# A nanobody against a bacterial thioredoxin-dependent peroxiredoxin

Our target was a bacterial thioredoxin-dependent peroxiredoxin: MAKTTSGKKNTPTKSAAKAATGLIDQGKTAPAFTLLDQARKNRSLKDLRGKWVVLYFYPRDDTSGCTKEACQFRDVMSTLKTSKAVVLGVSPDDEASHTRFREKYDLPFDLLADTDKKVCTKFGVWQHKSMYGRKYMGVVRTTYLIDPKGKVARRWDKVKVPGHEHEVLDAIRELR

The starting nanobody: EVQLVESGGGLVQAGGSLRLSCVASGITFDNHGLAWYRQPPGNERDWVATIKGGETEYADSVKGRFTVSRDNAKNTLYLQMNSLEPEDTATYYCWDYDYEIWGQGTLVTVSS

Backbone model:
Amino acid sequence: MAKTTSGKKNTPTKSAAKAATGLIDQGKTAPAFTLLDQARKNRSLKDLRGKWVVLYFYPRDDTSGCTKEACQFRDVMSTLKTSKAVVLGVSPDDEASHTRFREKYDLPFDLLADTDKKVCTKFGVWQHKSMYGRKYMGVVRTTYLIDPKGKVARRWDKVKVPGHEHEVLDAIRELR
Amino acid sequence: EVQLVESGGGLVQAGGSLRLSCVASGITFDNHGLAWYRQPPGNERDWVATIKGGETEYADSVKGRFTVSRDNAKNTLYLQMNSLEPEDTATYYCWDYDYEIWGQGTLVTVSS
Repeated sequence: MAKTTSGKKNTPTKSAAKAATGLIDQGKTAPAFTLLDQARKNRSLKDLRGKWVVLYFYPRDDTSGCTKEACQFRDVMSTLKTSKAVVLGVSPDDEASHTRFREKYDLPFDLLADTDKKVCTKFGVWQHKSMYGRKYMGVVRTTYLIDPKGKVARRWDKVKVPGHEHEVLDAIRELR
Repeated sequence: EVQLVESGGGLVQAGGSLRLSCVASGITFDNHGLAWYRQPPGNERDWVATIKGGETEYADSVKGRFTVSRDNAKNTLYLQMNSLEPEDTATYYCWDYDYEIWGQGTLVTVSS
């Protein structure tokens, strides 16, 4: 049954839509940030120049889809390391939650705590979501592949978790 | 895994009261936006009430009758339902906007 959606009210201009959706286009330098990892150590992208960075954003630790995604990256970690790639997971969870999540599933990569959502916002992944007619803000599952010079080489929007780790591996092979 | 479990539903006569609880495990309810939704028999799930940052918001149909509250030390969200009406009959679901998870629901039946 097709329900008539409310009409398209205002389509933002490309410039305003970029600010509102805020996703970083391919070819652009990834925004700088510093976040604490699960061990409360500072992590920044600038320290990873020379390596590929799989920077993936997910809604929350220890939930079904987020666990599946993290375990998929874990299970291909040896191949990622051979390609000189580093995985960083980012969510609004704090450091203690990330420690528990890493330990529970033996995740071999760092998880970064974006508790105030500032980095999620800088990368445009803190977006409006809707559920049963109610709007709310949340993290949209997004992966940025950042090249050794710090530029966004590939982006996956609204990631569907099954098979995503292989999409990332294929992109690294293609682009290196 | 993070889980939400609702309880406190049951059969009540119109005009009566019930208090629902939603207990979480594996999460700290710090500043999460939390909500109650309900699904009347044969209908879609409807929003009932939200609590976030000390602020509350209610659907028009329940304003003045329902009160949402939380106790973070107990990882529990509450819904106090007063002056219940037959149209309040539904399965009531707890929702965490930050974790994007549902509880399994608790059935409330209001008889006339």

Every structure and outcome here was predicted by a model, and none was tested in the laboratory.

## The charged contacts of CDR3 and CDR2

We begin with a pair of CDR3 edits, Y to E at position 99 and E to M at position 100, numbering each chain sequentially. Y99 had rested against the target's R60 and T63, while E100 formed a salt bridge with its K129 and touched its Y136. Computed binding went down sharply, and the starting design remained the incumbent. The candidate could not be placed reliably on the target. Losing the ring or the salt bridge might explain that, but the pair could not tell us which.

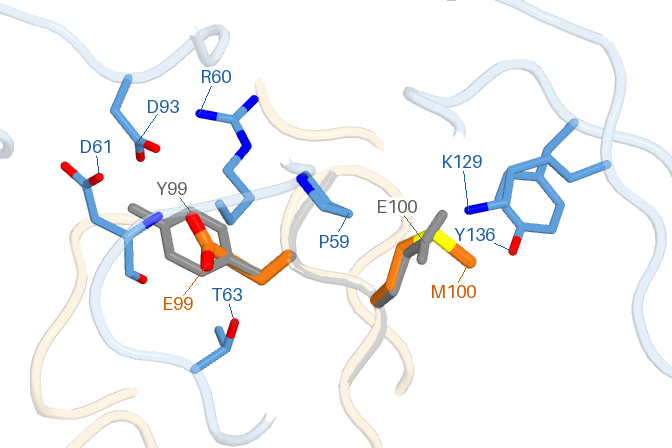
Y to E at 99 and E to M at 100, laid onto the earlier pose near R60, T63, K129 and Y136, with old side chains gray, new ones orange and target residues blue. These views use one predicted model apiece and draw its polar contacts as dashes; the discussion ignores those that don't recur across predictions.

Over in CDR2 came E to W at position 57, where the glutamate made a salt bridge with the target's R134. This candidate came out far behind in the prediction, with no dependable pose. Tryptophan can stack against arginine, but that apparently did not replace the charge pairing.

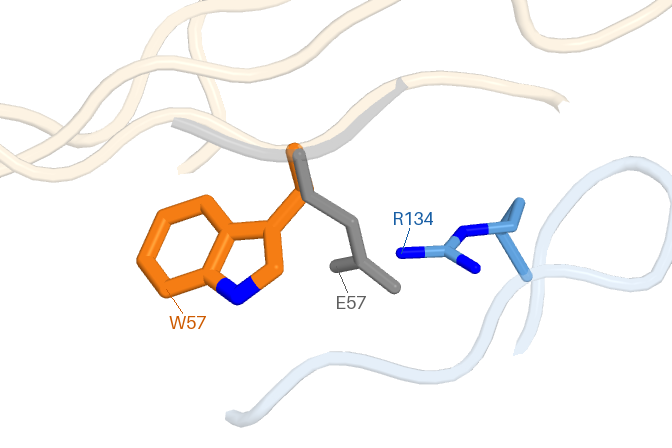
E to W at 57, laid onto the earlier pose beside the target's R134.

The same partner of R134 was then changed another way, E to L at position 57. The edit was predicted to impair binding severely, and the pose was again uncertain. Leucine is close to glutamate in size, so the missing carboxylate looked a likelier cause than bulk.

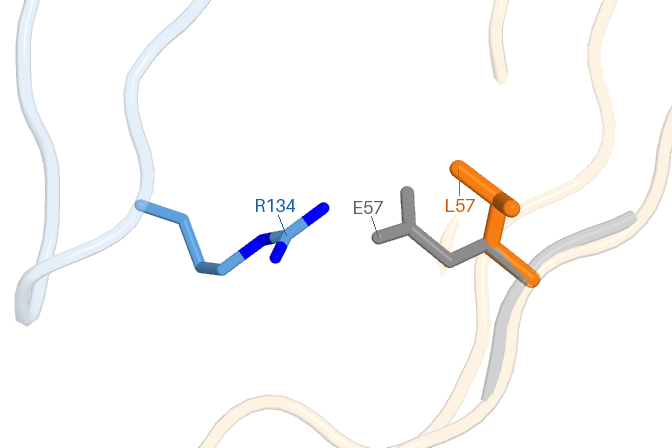
E to L at 57, laid onto the earlier pose next to the target's R134.

Back in CDR3, E to D at position 100 shortened the acid that met the target's K129 and Y136. It was computed to be strongly unfavorable, and no clear binding arrangement emerged. Notice that the charge was unchanged. With one methylene fewer, aspartate probably could not reach the lysine while lying along the tyrosine.

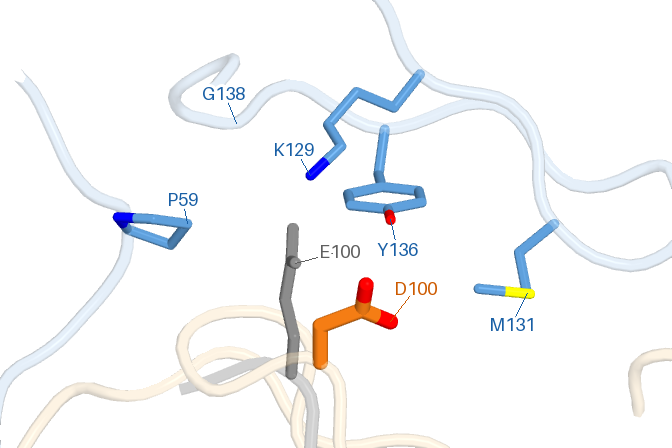
E to D at 100, with the target's K129, M131 and Y136.

Next came D to W at position 98. The aspartate lay against the target's R60, making a salt bridge and a backbone hydrogen bond to it. Computed binding was essentially unchanged, so the incumbent stayed. The tryptophan lost those polar bonds but touched the target's R60, P92 and K117, and the broader contact may have compensated.

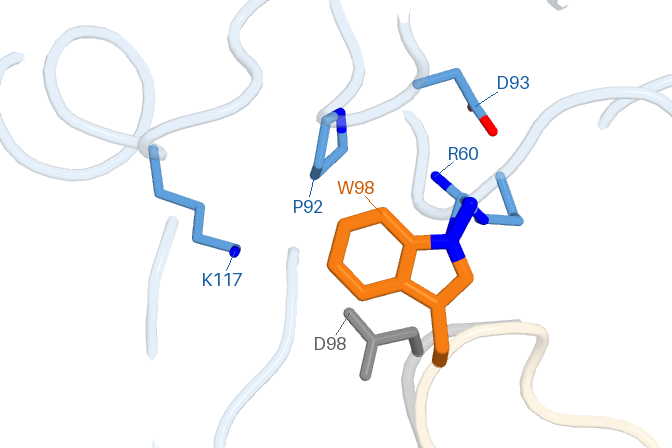
D to W at 98, among the target's R60, P92, D93 and K117.

E to K at position 57 reversed the charge of the residue paired with the target's R134. It was predicted to diminish binding greatly, and the model found no settled pose. Lysine would be expected to repel arginine, but since neutral replacements had also done badly, losing the acid seemed the common cause.

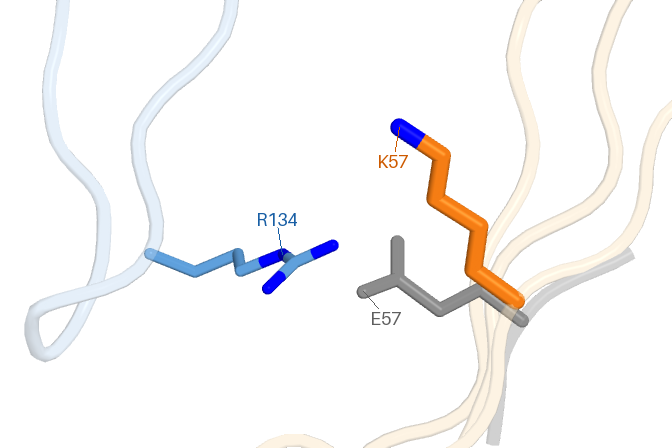
E to K at 57, beside the target's R134.

## The surface around the target's M131 and Y136

Now consider Y to E at position 97, a CDR3 residue whose ring leaned on the target's Y136. The candidate came out about level in the prediction and was not kept. Glutamate still touched Y136, so a ring was evidently not required for that contact.

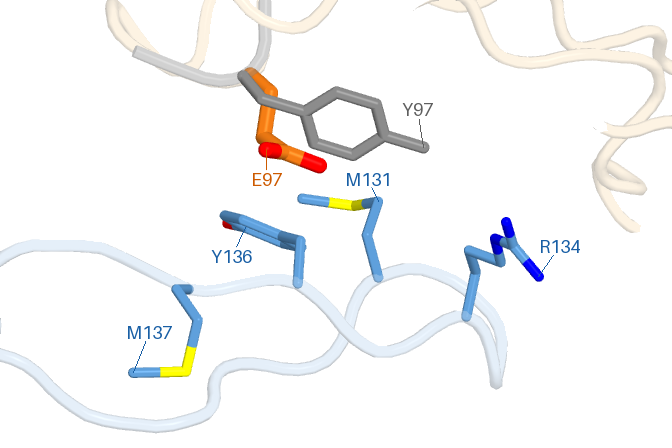
Y to E at 97, near the target's M131, R134 and Y136.

Y to H at position 97 put a smaller ring in place of that same neighbor of Y136. Computed binding went down, and the pose became unreliable. The contacts did not explain why histidine was tolerated less than glutamate.

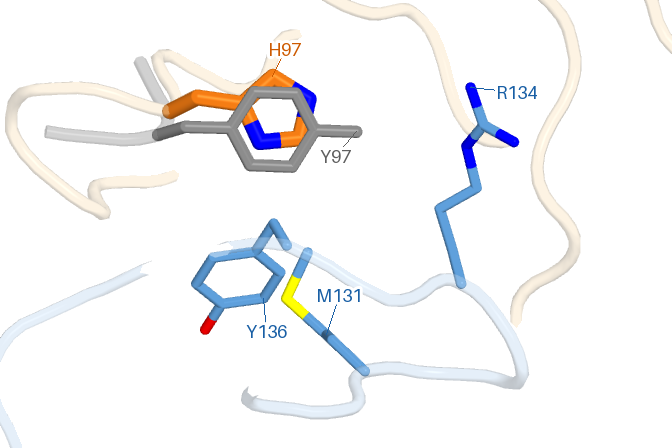
Y to H at 97, with the target's M131, R134 and Y136.

Nearby, W to V at position 95 replaced the CDR3 tryptophan that sat against the target's M131. The edit was computed to be unfavorable, with no convincing placement of the nanobody. Methionine nestles well against aromatic faces, and valine probably offered too little surface.

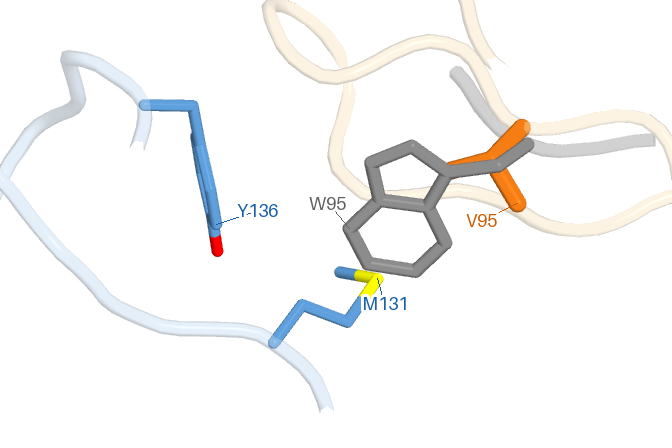
W to V at 95, close to the target's M131 and Y136.

Another candidate combined W to F at position 95 with Y to N at position 99, changing the residues that touched the target's M131 and its R60 and T63, respectively. It came out behind in the prediction and lacked a well-defined pose. Both side chains shrank, so lost packing was plausible, though neither edit could be singled out.

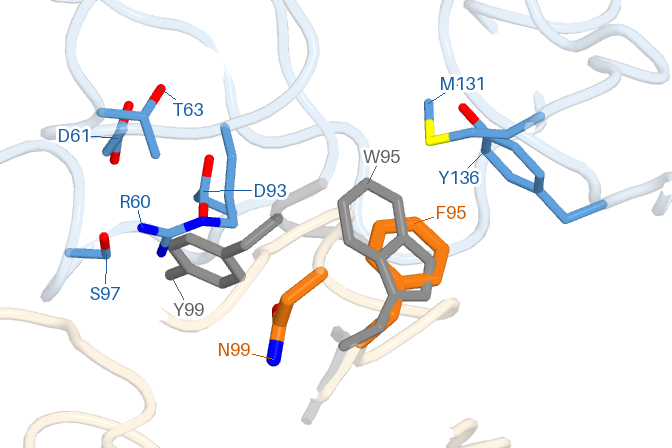
W to F at 95 and Y to N at 99, with the target's R60, T63 and M131.

Then came D to S at position 30, in CDR1, together with Y to F at position 97. D30 had no lasting contact with the target, while Y97 touched its Y136. The pair was predicted to boost binding greatly, and this candidate became the incumbent. S30 made no lasting contact either, but F97 touched the target's R134 as well as Y136. In the framework, V2 gained contact with the target's T63, and Y37 gained a hydrogen bond to the backbone of its M131. Dropping the hydroxyl may have let the ring sit more snugly, but neither edit was tried alone, so the credit belonged to the pair.

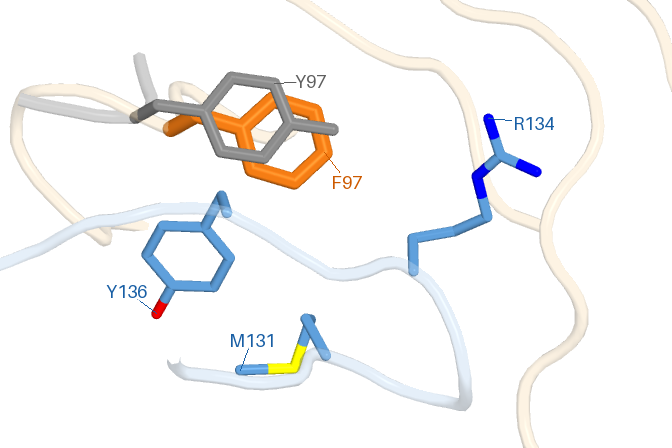
Y to F at 97, beside the target's M131, R134 and Y136.

On this new background came E to D at position 100. The glutamate now hydrogen-bonded to the target's Y136, besides lying against it and pairing with K129. Computed binding fell steeply, and the candidate had no trustworthy pose. Seeing this on both backgrounds strengthened the inference that reach mattered along with charge.

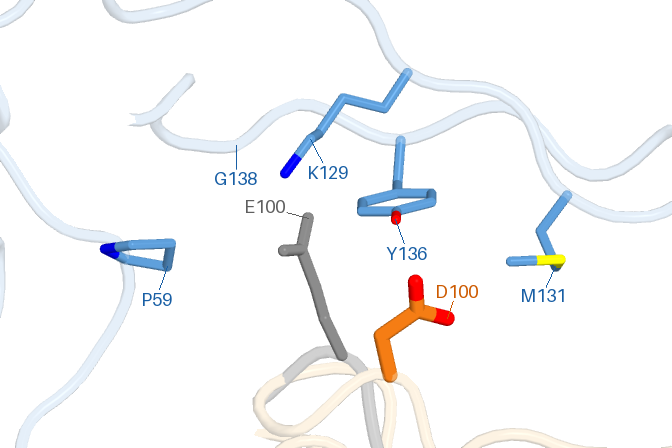
E to D at 100, near the target's K129, Y136 and G138.

## The target's W126 and R134 and their neighbors

In CDR1, H to F at position 32 changed a residue with no persistent target contact. The edit was predicted to improve binding, and it was carried into the incumbent. F32 settled against the target's W126, although the binder's D98 lost its backbone hydrogen bond to R60. A nonpolar ring suits a tryptophan partner, and the added packing probably outweighed that loss.

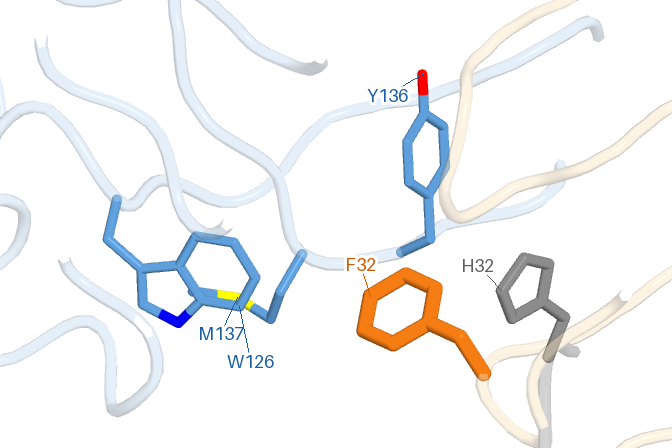
H to F at 32, with the target's W126, Y136 and M137.

F to M at position 97 put a flexible chain in place of the ring that touched the target's R134 and Y136. This candidate came out well behind in the prediction, by a large margin, and its pose was unresolved. Methionine may have been unable to cover both residues as a flat ring could.

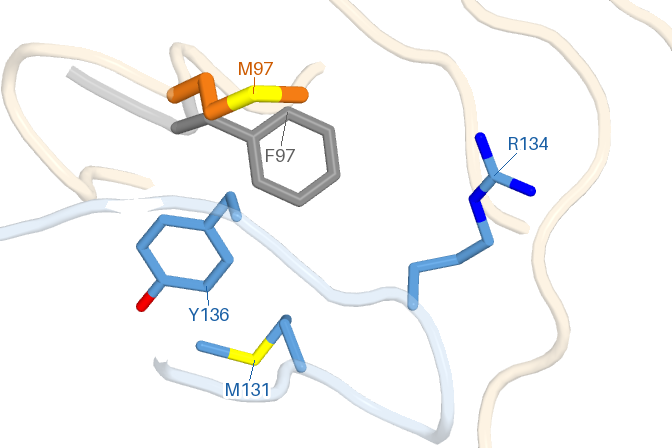
F to M at 97, facing the target's M131, R134 and Y136.

F to L at position 97 tried a branched chain against the same R134 and Y136. It was predicted to impair binding heavily, again without a reliable pose. Hydrophobicity alone was apparently insufficient. Yet glutamate had matched tyrosine on the earlier background while histidine had not, so no simple rule about rings covered this position.

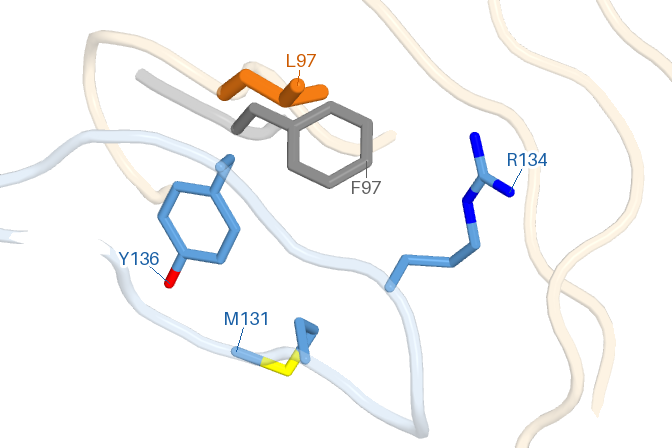
F to L at 97, alongside the target's M131, R134 and Y136.

In CDR2, T to Q at position 50 lengthened a residue that had no regular contact with the target. Computed binding went up, and the edit joined the incumbent. Q50 hydrogen-bonded to the target's R134, while the binder's Y37 lost a contact with that arginine. Glutamine's longer arm likely brought its amide oxygen within reach of the guanidinium group.

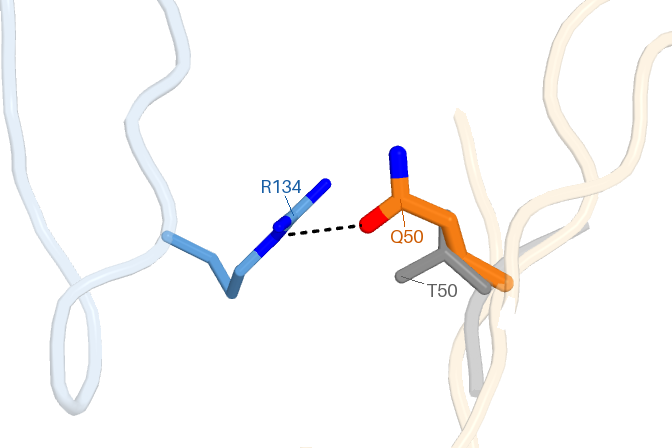
T to Q at 50, next to the target's R134.

W to M at position 95 returned to the tryptophan lying against the target's M131. It was computed to be highly unfavorable and was not kept. M95 still touched M131, but the binder's E1 lost its packing and hydrogen bond with the target's S64, and V2 lost its backbone hydrogen bond with D62. The large indole may have helped seat the whole nanobody, which would fit the setbacks with smaller residues here.

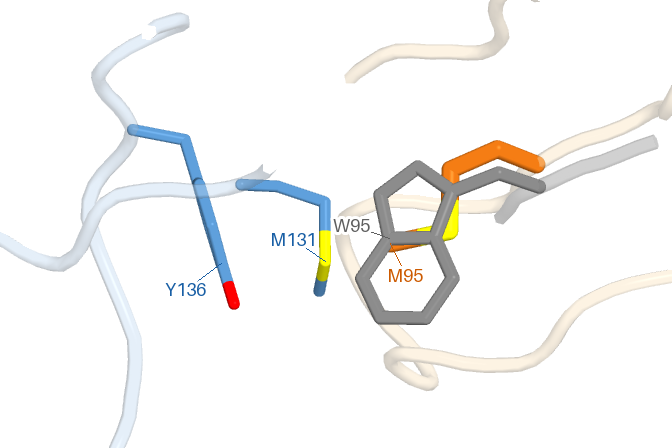
W to M at 95, with the target's M131 and Y136.

## The whole interface

The best design carried D to S at 30, H to F at 32, T to Q at 50 and Y to F at 97. It came out far ahead of the start in the prediction, with a confidently modelled interface.

Its sequence: EVQLVESGGGLVQAGGSLRLSCVASGITFSNFGLAWYRQPPGNERDWVAQIKGGETEYADSVKGRFTVSRDNAKNTLYLQMNSLEPEDTATYYCWDFDYEIWGQGTLVTVSS

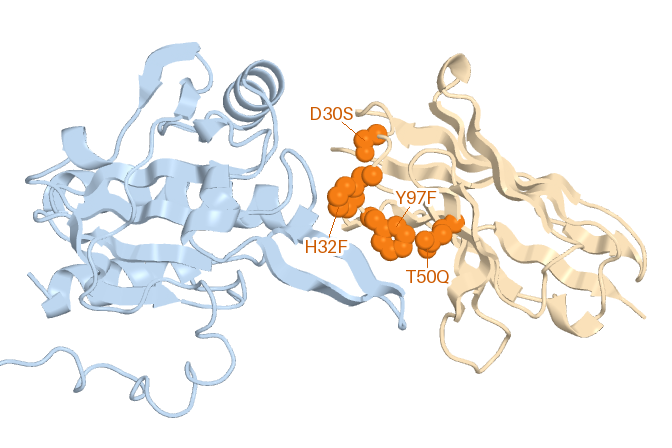
The final complex, with the target pale blue, the binder pale orange and the side chains that differ from the start as orange spheres.

So what did this target want? The predictions favored glutamate at binder position 57 for the target's R134, supported by a hydrogen-bonding glutamine at 50, and a full-length glutamate at 100 for its K129 and Y136. They favored tryptophan at 95 against M131, phenylalanine at 32 against W126, and phenylalanine at 97 against R134 and Y136, the last introduced together with serine at 30.

Position 98 accepted either aspartate or tryptophan beside the target's R60, while the binder's Y99 was changed only in pairs, leaving its importance uncertain. The framework contributed too, though it was never edited: E1 and V2 met the target's D62 to S64, Y37, R45 and W102 gathered around its M131 and Y132, and W47 lay against its R134.

The predictions argued against removing the acid at 57, shortening the one at 100, shrinking the tryptophan at 95, or putting histidine, methionine or leucine at 97.